# Editing a minibinder against a nuclear transport factor 2 family protein

The target is a nuclear transport factor 2 family protein from the FCB group of bacteria.

Target sequence: MKKLLLLVTVAALFAACQNKPERYTTTSTNIDVIKKLVSDYEAGNWDAWTSNYSDSAKIYQNTWKKSATPKETSASLQGLLDNTSSYGFKHGEDEIFFEQTIDDKGETWVNFWGVWHGTLAANGQELEVPVHLTCHMIDGKIAEEYGFYNLSEVMAALEVIEATKMDIEMSAMEE

Starting binder: MSIEDLSYDELYDLIEKFYKENKGSLKFLILAPIVFFEKYKFDFEQFKIFEKAYRKVLKKYGVIPPDLEEE

Predicted structure:
């Protein structure tokens, strides 16, 4: 009797220790959602891209203080991508990475680290931009997304293209 | 203009200080990247150095497991 009770007690304690919540993983259904988000973006499938977000999702682009909706963000992304002849993320082992973490309040986060690449249609210039996303996952949807990507080189390249276009237009007017 | 080339060690110390100043909150540590990126506007090289330093801090405080290549 006592030996059986002790064995059951020890087994229960061991099972409880083995069942401690895993704080970190690189495989999960939430990670699959963020992988789908990247794939939808690369395919230009904006309805599918938007479906990865909850209805009230907040997306923070380059700031943690002001958010946009998925539809507003999608429109902004498409506006930038209209300047490209090709775009996507690099898929090398050290160039793209997905992970899930659990914070001290039990909230689930998926982090993405990638390198965006694109070719500008007007001049063929190739650009690379490191990207980080931190996504709060609720019920298999993105509820909050915090993203950083420094677009200064892309914007500078687009400014040069626009300036060249204006010079051509001004020269054509000086008849 | 926000040209502050920070070394790996400087970034590590800043990230660790941020964590400690926020009472050891793992949530704030998880959110540190957007806070730092907004403040420093990292270029490509600084972004990659930040990533390495940040992940080292994450390993130290148990957000991600110890570095596997150290086996």
């Amino acid at each position: 009797m006592k030996k059986l009770l002790l064995l059951v007690t020890v087994a229960a304690l061991f099972a409880a220790c083995q069942n401690k919540p895993e704080r970190y993983t690189t495989t999960s259904t939430n990670i699959d959602v963020i992988k789908k988000l990247v794939s939808d973006y690369e395919a230009g499938n904006w309805d599918a891209w938007t479906s990865n977000y909850s209805d009230s999702a907040k997306i923070y682009q380059n700031t943690w203080k002001k958010s946009a909706t998925p539809k507003e963000t999608s429109a902004s992304l498409q506006g930038l991508l209209d300047n490209t002849s090709s775009y996507g993320f690099k898929h090398g082992e050290d160039e793209i990475f997905f992970e899930q973490t659990i914070d001290d309040k039990g909230e689930t986060w998926v982090n993405f680290w990638g390198v965006w690449h694109g070719t500008l249609a007007a001049n063929g210039q190739e650009l690379e931009v490191p990207v980080h996303l931190t996504c709060h996952m609720i019920d298999g949807k993105i509820a909050e997304e915090y993203g950083f990507y420094n677009l200064s080189e892309v914007m500078a390249a687009l400014e040069v293209i626009e300036a060249t276009k204006m010079d051509i237009e001004m020269s054509a007017m000086e008849e | 203009m926000s040209i502050e080339d920070l070394s790996y060690d400087e970034l590590y110390d800043l990230i660790e200080k941020f964590y400690k100043e926020n009472k050891g909150s793992l949530k704030f540590l998880i959110l540190a990247p957007i806070v730092f990126f907004e403040k420093y506007k990292f270029d490509f090289e600084q972004f990659k150095i930040f990533e390495k330093a940040y992940r080292k801090v994450l390993k130290k405080y148990g957000v991600i497991p110890p570095d596997l290549e150290e086996e």

All structures and binding effects described here were computed with a model, and none was measured.

## Helices 2 and 3 against the target's loops and strands

With L26→F and E38→A, the first candidate was predicted to be a far poorer binder than the starting design. Binder L26 had rested against target R23 and D104, while binder E38 had hydrogen-bonded to target T63 and W64, which alanine's side chain cannot do. The model could not place the candidate reliably, leaving each edit's share unclear.

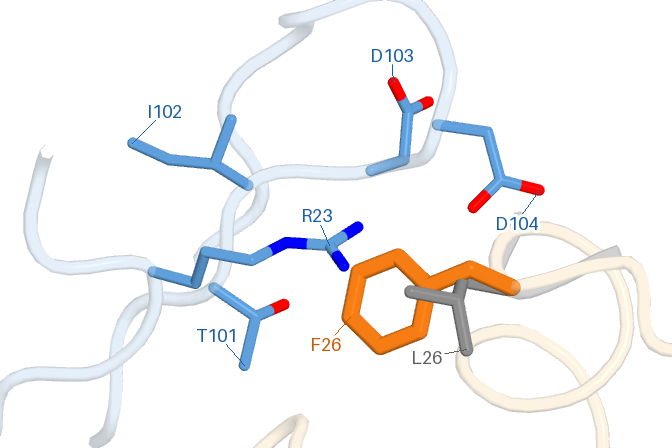
L26→F near target R23, D103 and D104, with the old side chain gray, the new one orange and target residues blue. Here and below, any dashes link polar atoms that lie close in one sampled model; a bond that most other predictions lack is treated as absent in the text.

After F44→Y, F47→M, Y54→L and R55→K, all in helix 3, predicted affinity was far lower. Binder F47 had lain among target W113, P130, V131, H132 and F148, and binder Y54 against target W113. Giving up both rings may have weakened this packing, although no dependable pose emerged to show it.

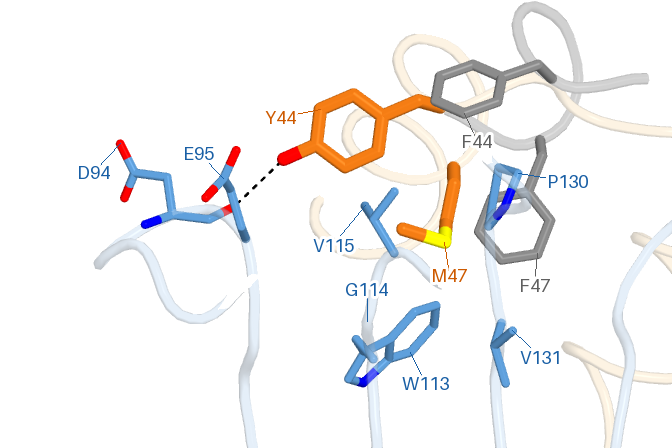
F47→M and F44→Y near target W113, V115 and P130.

Combining F37→L, E38→L, F44→W and F47→A was likely a large setback, and the binding position became uncertain. Binder F37 and F47 had both touched target H132 and F148, so shrinking them together plausibly left that surface poorly covered.

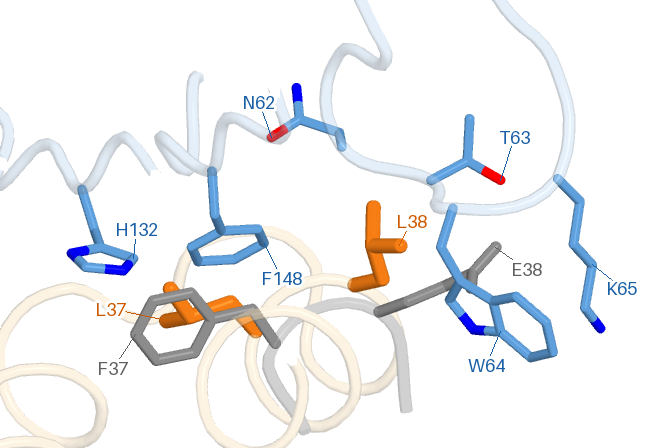
E38→L and F37→L, overlaid on the earlier pose, near target T63, W64, H132 and F148.

Against V35→L with F50→Y, the running best remained the better predicted binder by far. Binder V35 had leaned on target W64, and binder F50 had only grazed target W113. Those modest contacts do not explain why the candidate had no clear placement.

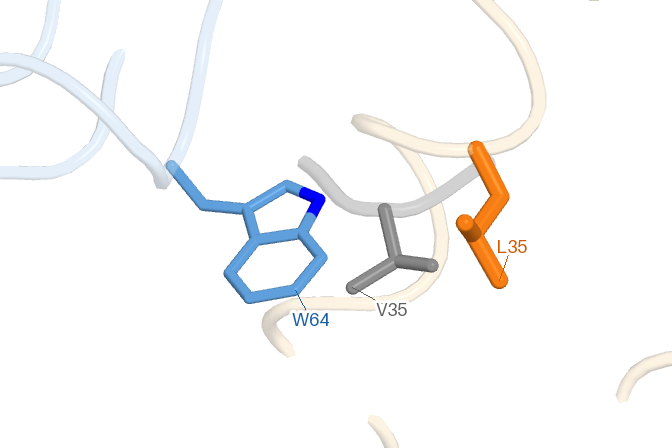
V35→L, overlaid on the earlier pose, beside target W64.

Following V35→H, F37→L, Y54→L and V63→L, computed affinity dropped sharply. The candidate put a polar ring where valine had met target W64, removed aromatics facing target H132 and W113, and enlarged the loop residue beside target T101. Without a trustworthy pose, any of these could have been responsible.

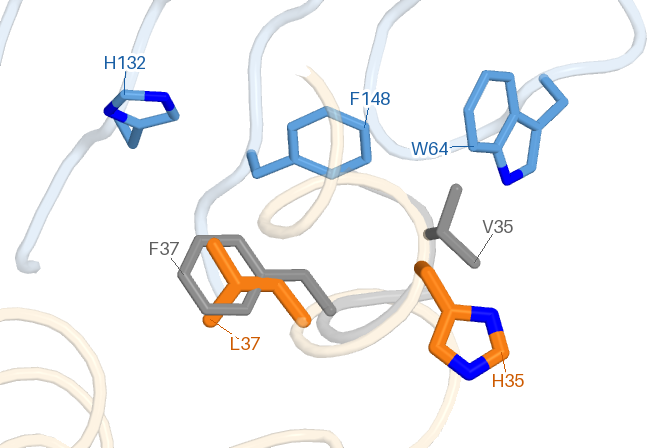
F37→L and V35→H near target W64, H132 and F148.

The pair F42→K and R55→K was predicted to be a major step back, with no settled binding mode. Binder F42 had hydrogen-bonded through its backbone to target N150, and binder R55 had formed a salt bridge with target E99. Lysine could in principle keep both, so the lost phenyl ring or arginine's longer reach may have mattered.

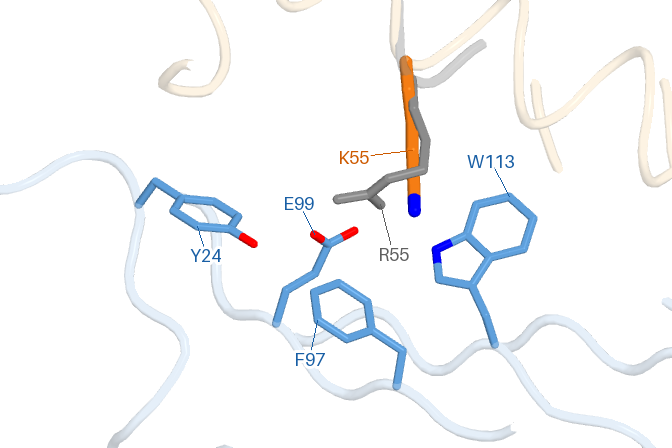
R55→K, overlaid on the earlier pose, near target F97 and E99.

A candidate carrying K27→Y, I30→S, L31→A and E38→M was expected to fall far short of the running best. Binder K27, I30 and L31 had all packed against target W109, with K27 also pairing with target E107. The edits removed that charge and much hydrophobic bulk, a possible reason the model found no convincing pose.

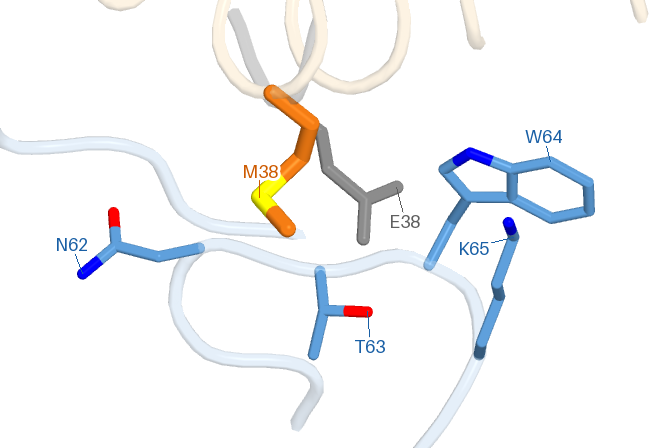
E38→M, overlaid on the earlier pose, near target T63 and W64.

## The faces around target W64 and W113

After I34→V and E51→K, predicted affinity was higher, and this candidate became the running best. In helix 2, the shorter V34 kept isoleucine's contacts with target W64, Y146 and F148 but no longer reached target N62 and T63. Binder K51 lay against target W113, as the glutamate had, and a positive charge may better suit that aromatic ring and the acidic surroundings. The binder's tail also gained contact with target Y24 through L68. Neither edit was tested alone.

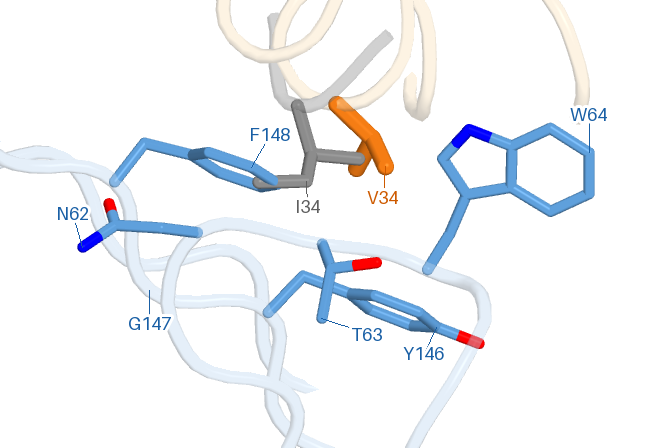
I34→V near target W64, Y146 and F148.

Together, E38→V, D43→T, R55→V and E71→N were likely a severe setback. Valines could supply neither binder E38's hydrogen bonds to target T63 and W64 nor binder R55's salt bridge to target E99. Removing binder E71's charge from beside the like-charged target D94 did not offset this, and the pose was unresolved.

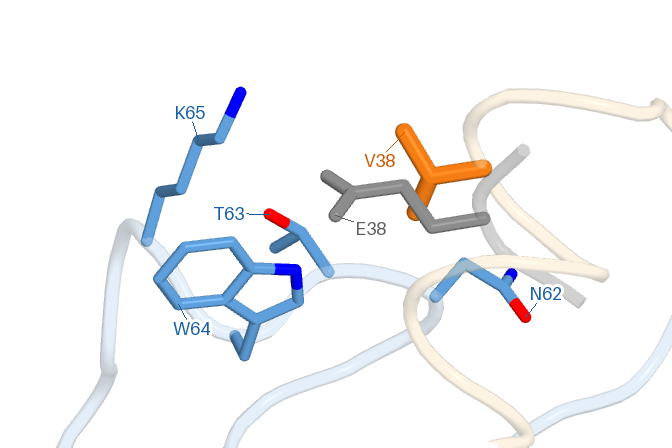
E38→V, overlaid on the earlier pose, near target T63 and W64.

With L26→K, P33→L, E38→K and F47→Y, the modelled binding fell far below that of the running best. The binder shifted: its K38 had no stable partner, and its K27 and L31 left target W109. Binder Y47 hydrogen-bonded to the backbone of target G114 but lost target V131 and H132, while binder K26 bonded to target N111 and T134. The new polar contacts apparently could not replace the original fit.

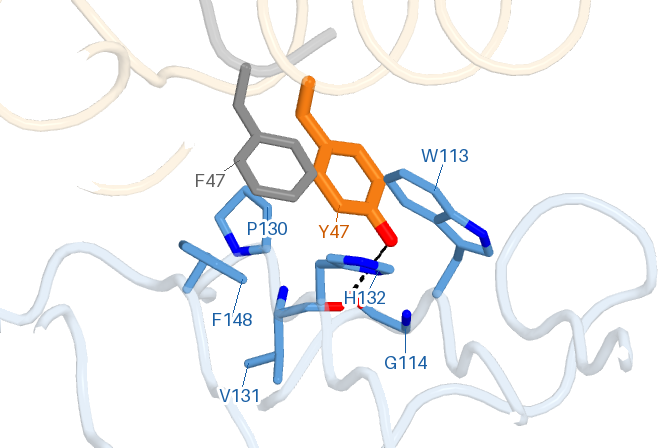
F47→Y near target W113, G114, P130 and H132.

## The edge near target P130 and N150

After L6→F, F44→L, E70→D and E71→Q, expected affinity was lower. Binder L44 still touched target V115 and P130, binder Q71 moved from target D94 to F97, and binder positions 6 and 70 had no lasting contact. Elsewhere, hydrogen bonds from binder E38 to target W64 and from binder F42's backbone to target N150 disappeared, though the contacts do not trace the decline to any one edit.

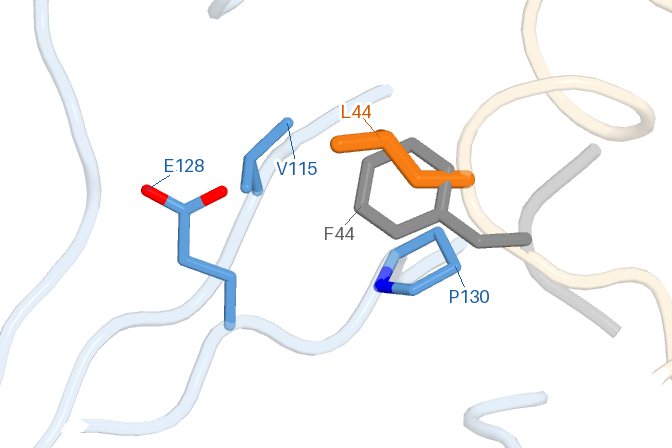
F44→L near target V115, E128 and P130.

The set F28→M, K41→E, F44→L and Y54→F was likely an improvement, and it was carried forward as the running best. Binder F54 kept a ring against target W113, L44 retained only target P130, and M28 stayed off the interface. Binder E41 merely brushed target N150, and the backbone bonds to that residue from positions 41 and 42 were gone.

Along helix 2, binder I30, P33 and V34 gained contact with target T101, W113 and T134, respectively, while binder K27 lost target W109 and L31 lost target Y146. A better seating on the strands may explain the gain. F44→L had now appeared in both a weaker and a stronger predicted binder, so its own effect remained open.

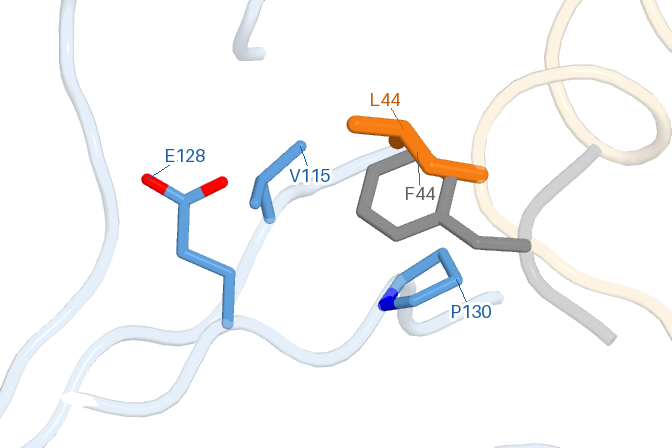
F44→L beside target V115, E128 and P130.

## The periphery and the strand-facing core

With L6→Y and L58→K, the candidate roughly matched the running best as a predicted binder and was not kept. Binder Y6 had no steady partner, while K58 in helix 3 added a salt bridge to target E99. Binder F42 regained its backbone bond to target N150, and binder R55 lost contact with target F97. An exposed salt bridge competes with water, which may be why it brought no net gain.

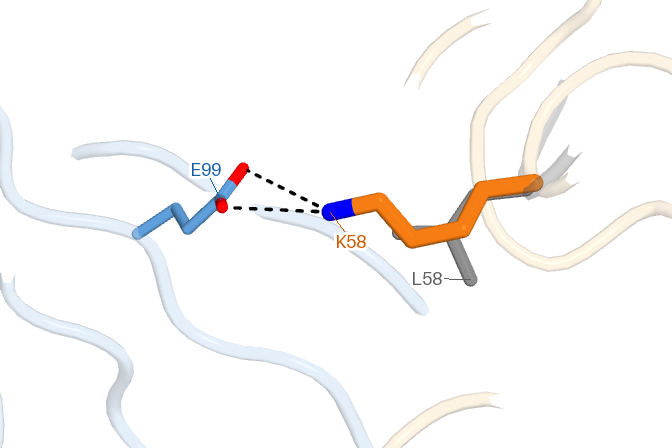
L58→K near target E99.

After L31→W and F47→A, computed affinity was much lower. Binder W31 extended beyond target W109 to W64 and Y146, but binder A47 kept only target P130, abandoning W113, V131 and H132. The gap left by the phenyl ring is a plausible cause, though the bulky tryptophan may also have disturbed helix 2, where E38 lost contact with target T63.

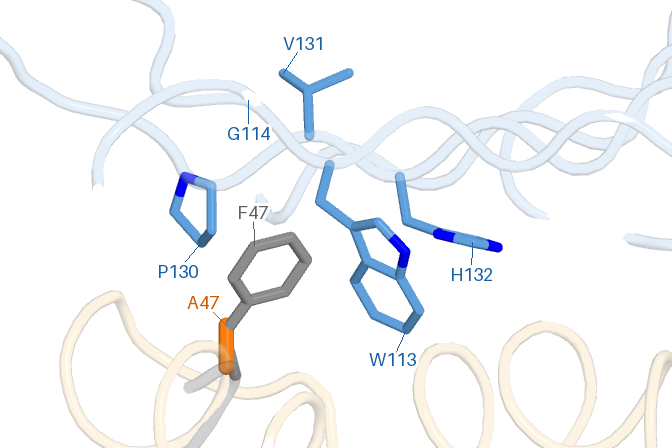
F47→A near target W113, P130, V131 and H132.

D9→E with E71→Q was likely a wash, and the running best stood. Binder position 9, in helix 1, made no consistent target contact before or after, and the terminal Q71 only skimmed target D94.

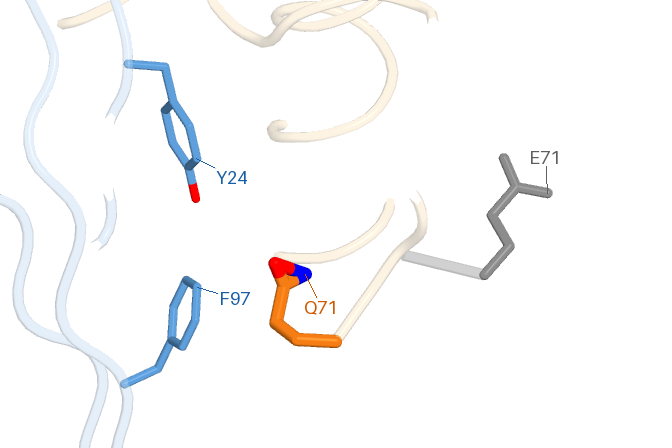
E71→Q near target Y24 and F97, with the old binder overlaid on the new pose.

## What this target wants from a binder

The best design overall carried I34→V, E51→K, F28→M, K41→E, F44→L and Y54→F. It was predicted to bind far better than the starting design, with a confidently modelled interface.

Final binder: MSIEDLSYDELYDLIEKFYKENKGSLKMLILAPVVFFEKYEFDLEQFKIFKKAFRKVLKKYGVIPPDLEEE

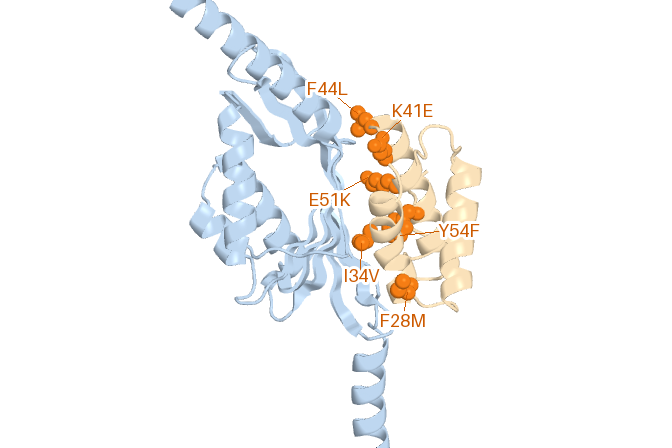
The final complex, with the target pale blue, the binder pale orange and side chains that differ from the start as orange spheres.

The predictions favor an aromatic cover for the target's strands around W113, P130, H132 and F148, supplied by binder F37, F47, F50 and F54. They also favor aliphatic side chains along helix 2: binder L26 against target R23 and D104, I30 and L31 against target W109, and a compact V34 among target W64, Y146 and F148.

Around this core, the favored design placed binder K27 and R55 opposite target E107 and E99, binder K51 against target F97 and W113, and binder E38 against target T63 and W64. E38's hydrogen bonds were absent from the final model, so its fit may matter as much as its polarity.

The predictions argue against replacing binder F37, E38, F47 or R55, or losing the ring at position 54. Every candidate that did so fared far worse, although each carried other edits too. Edits near the binder's ends, and an extra peripheral salt bridge, brought no predicted benefit in the combinations tried.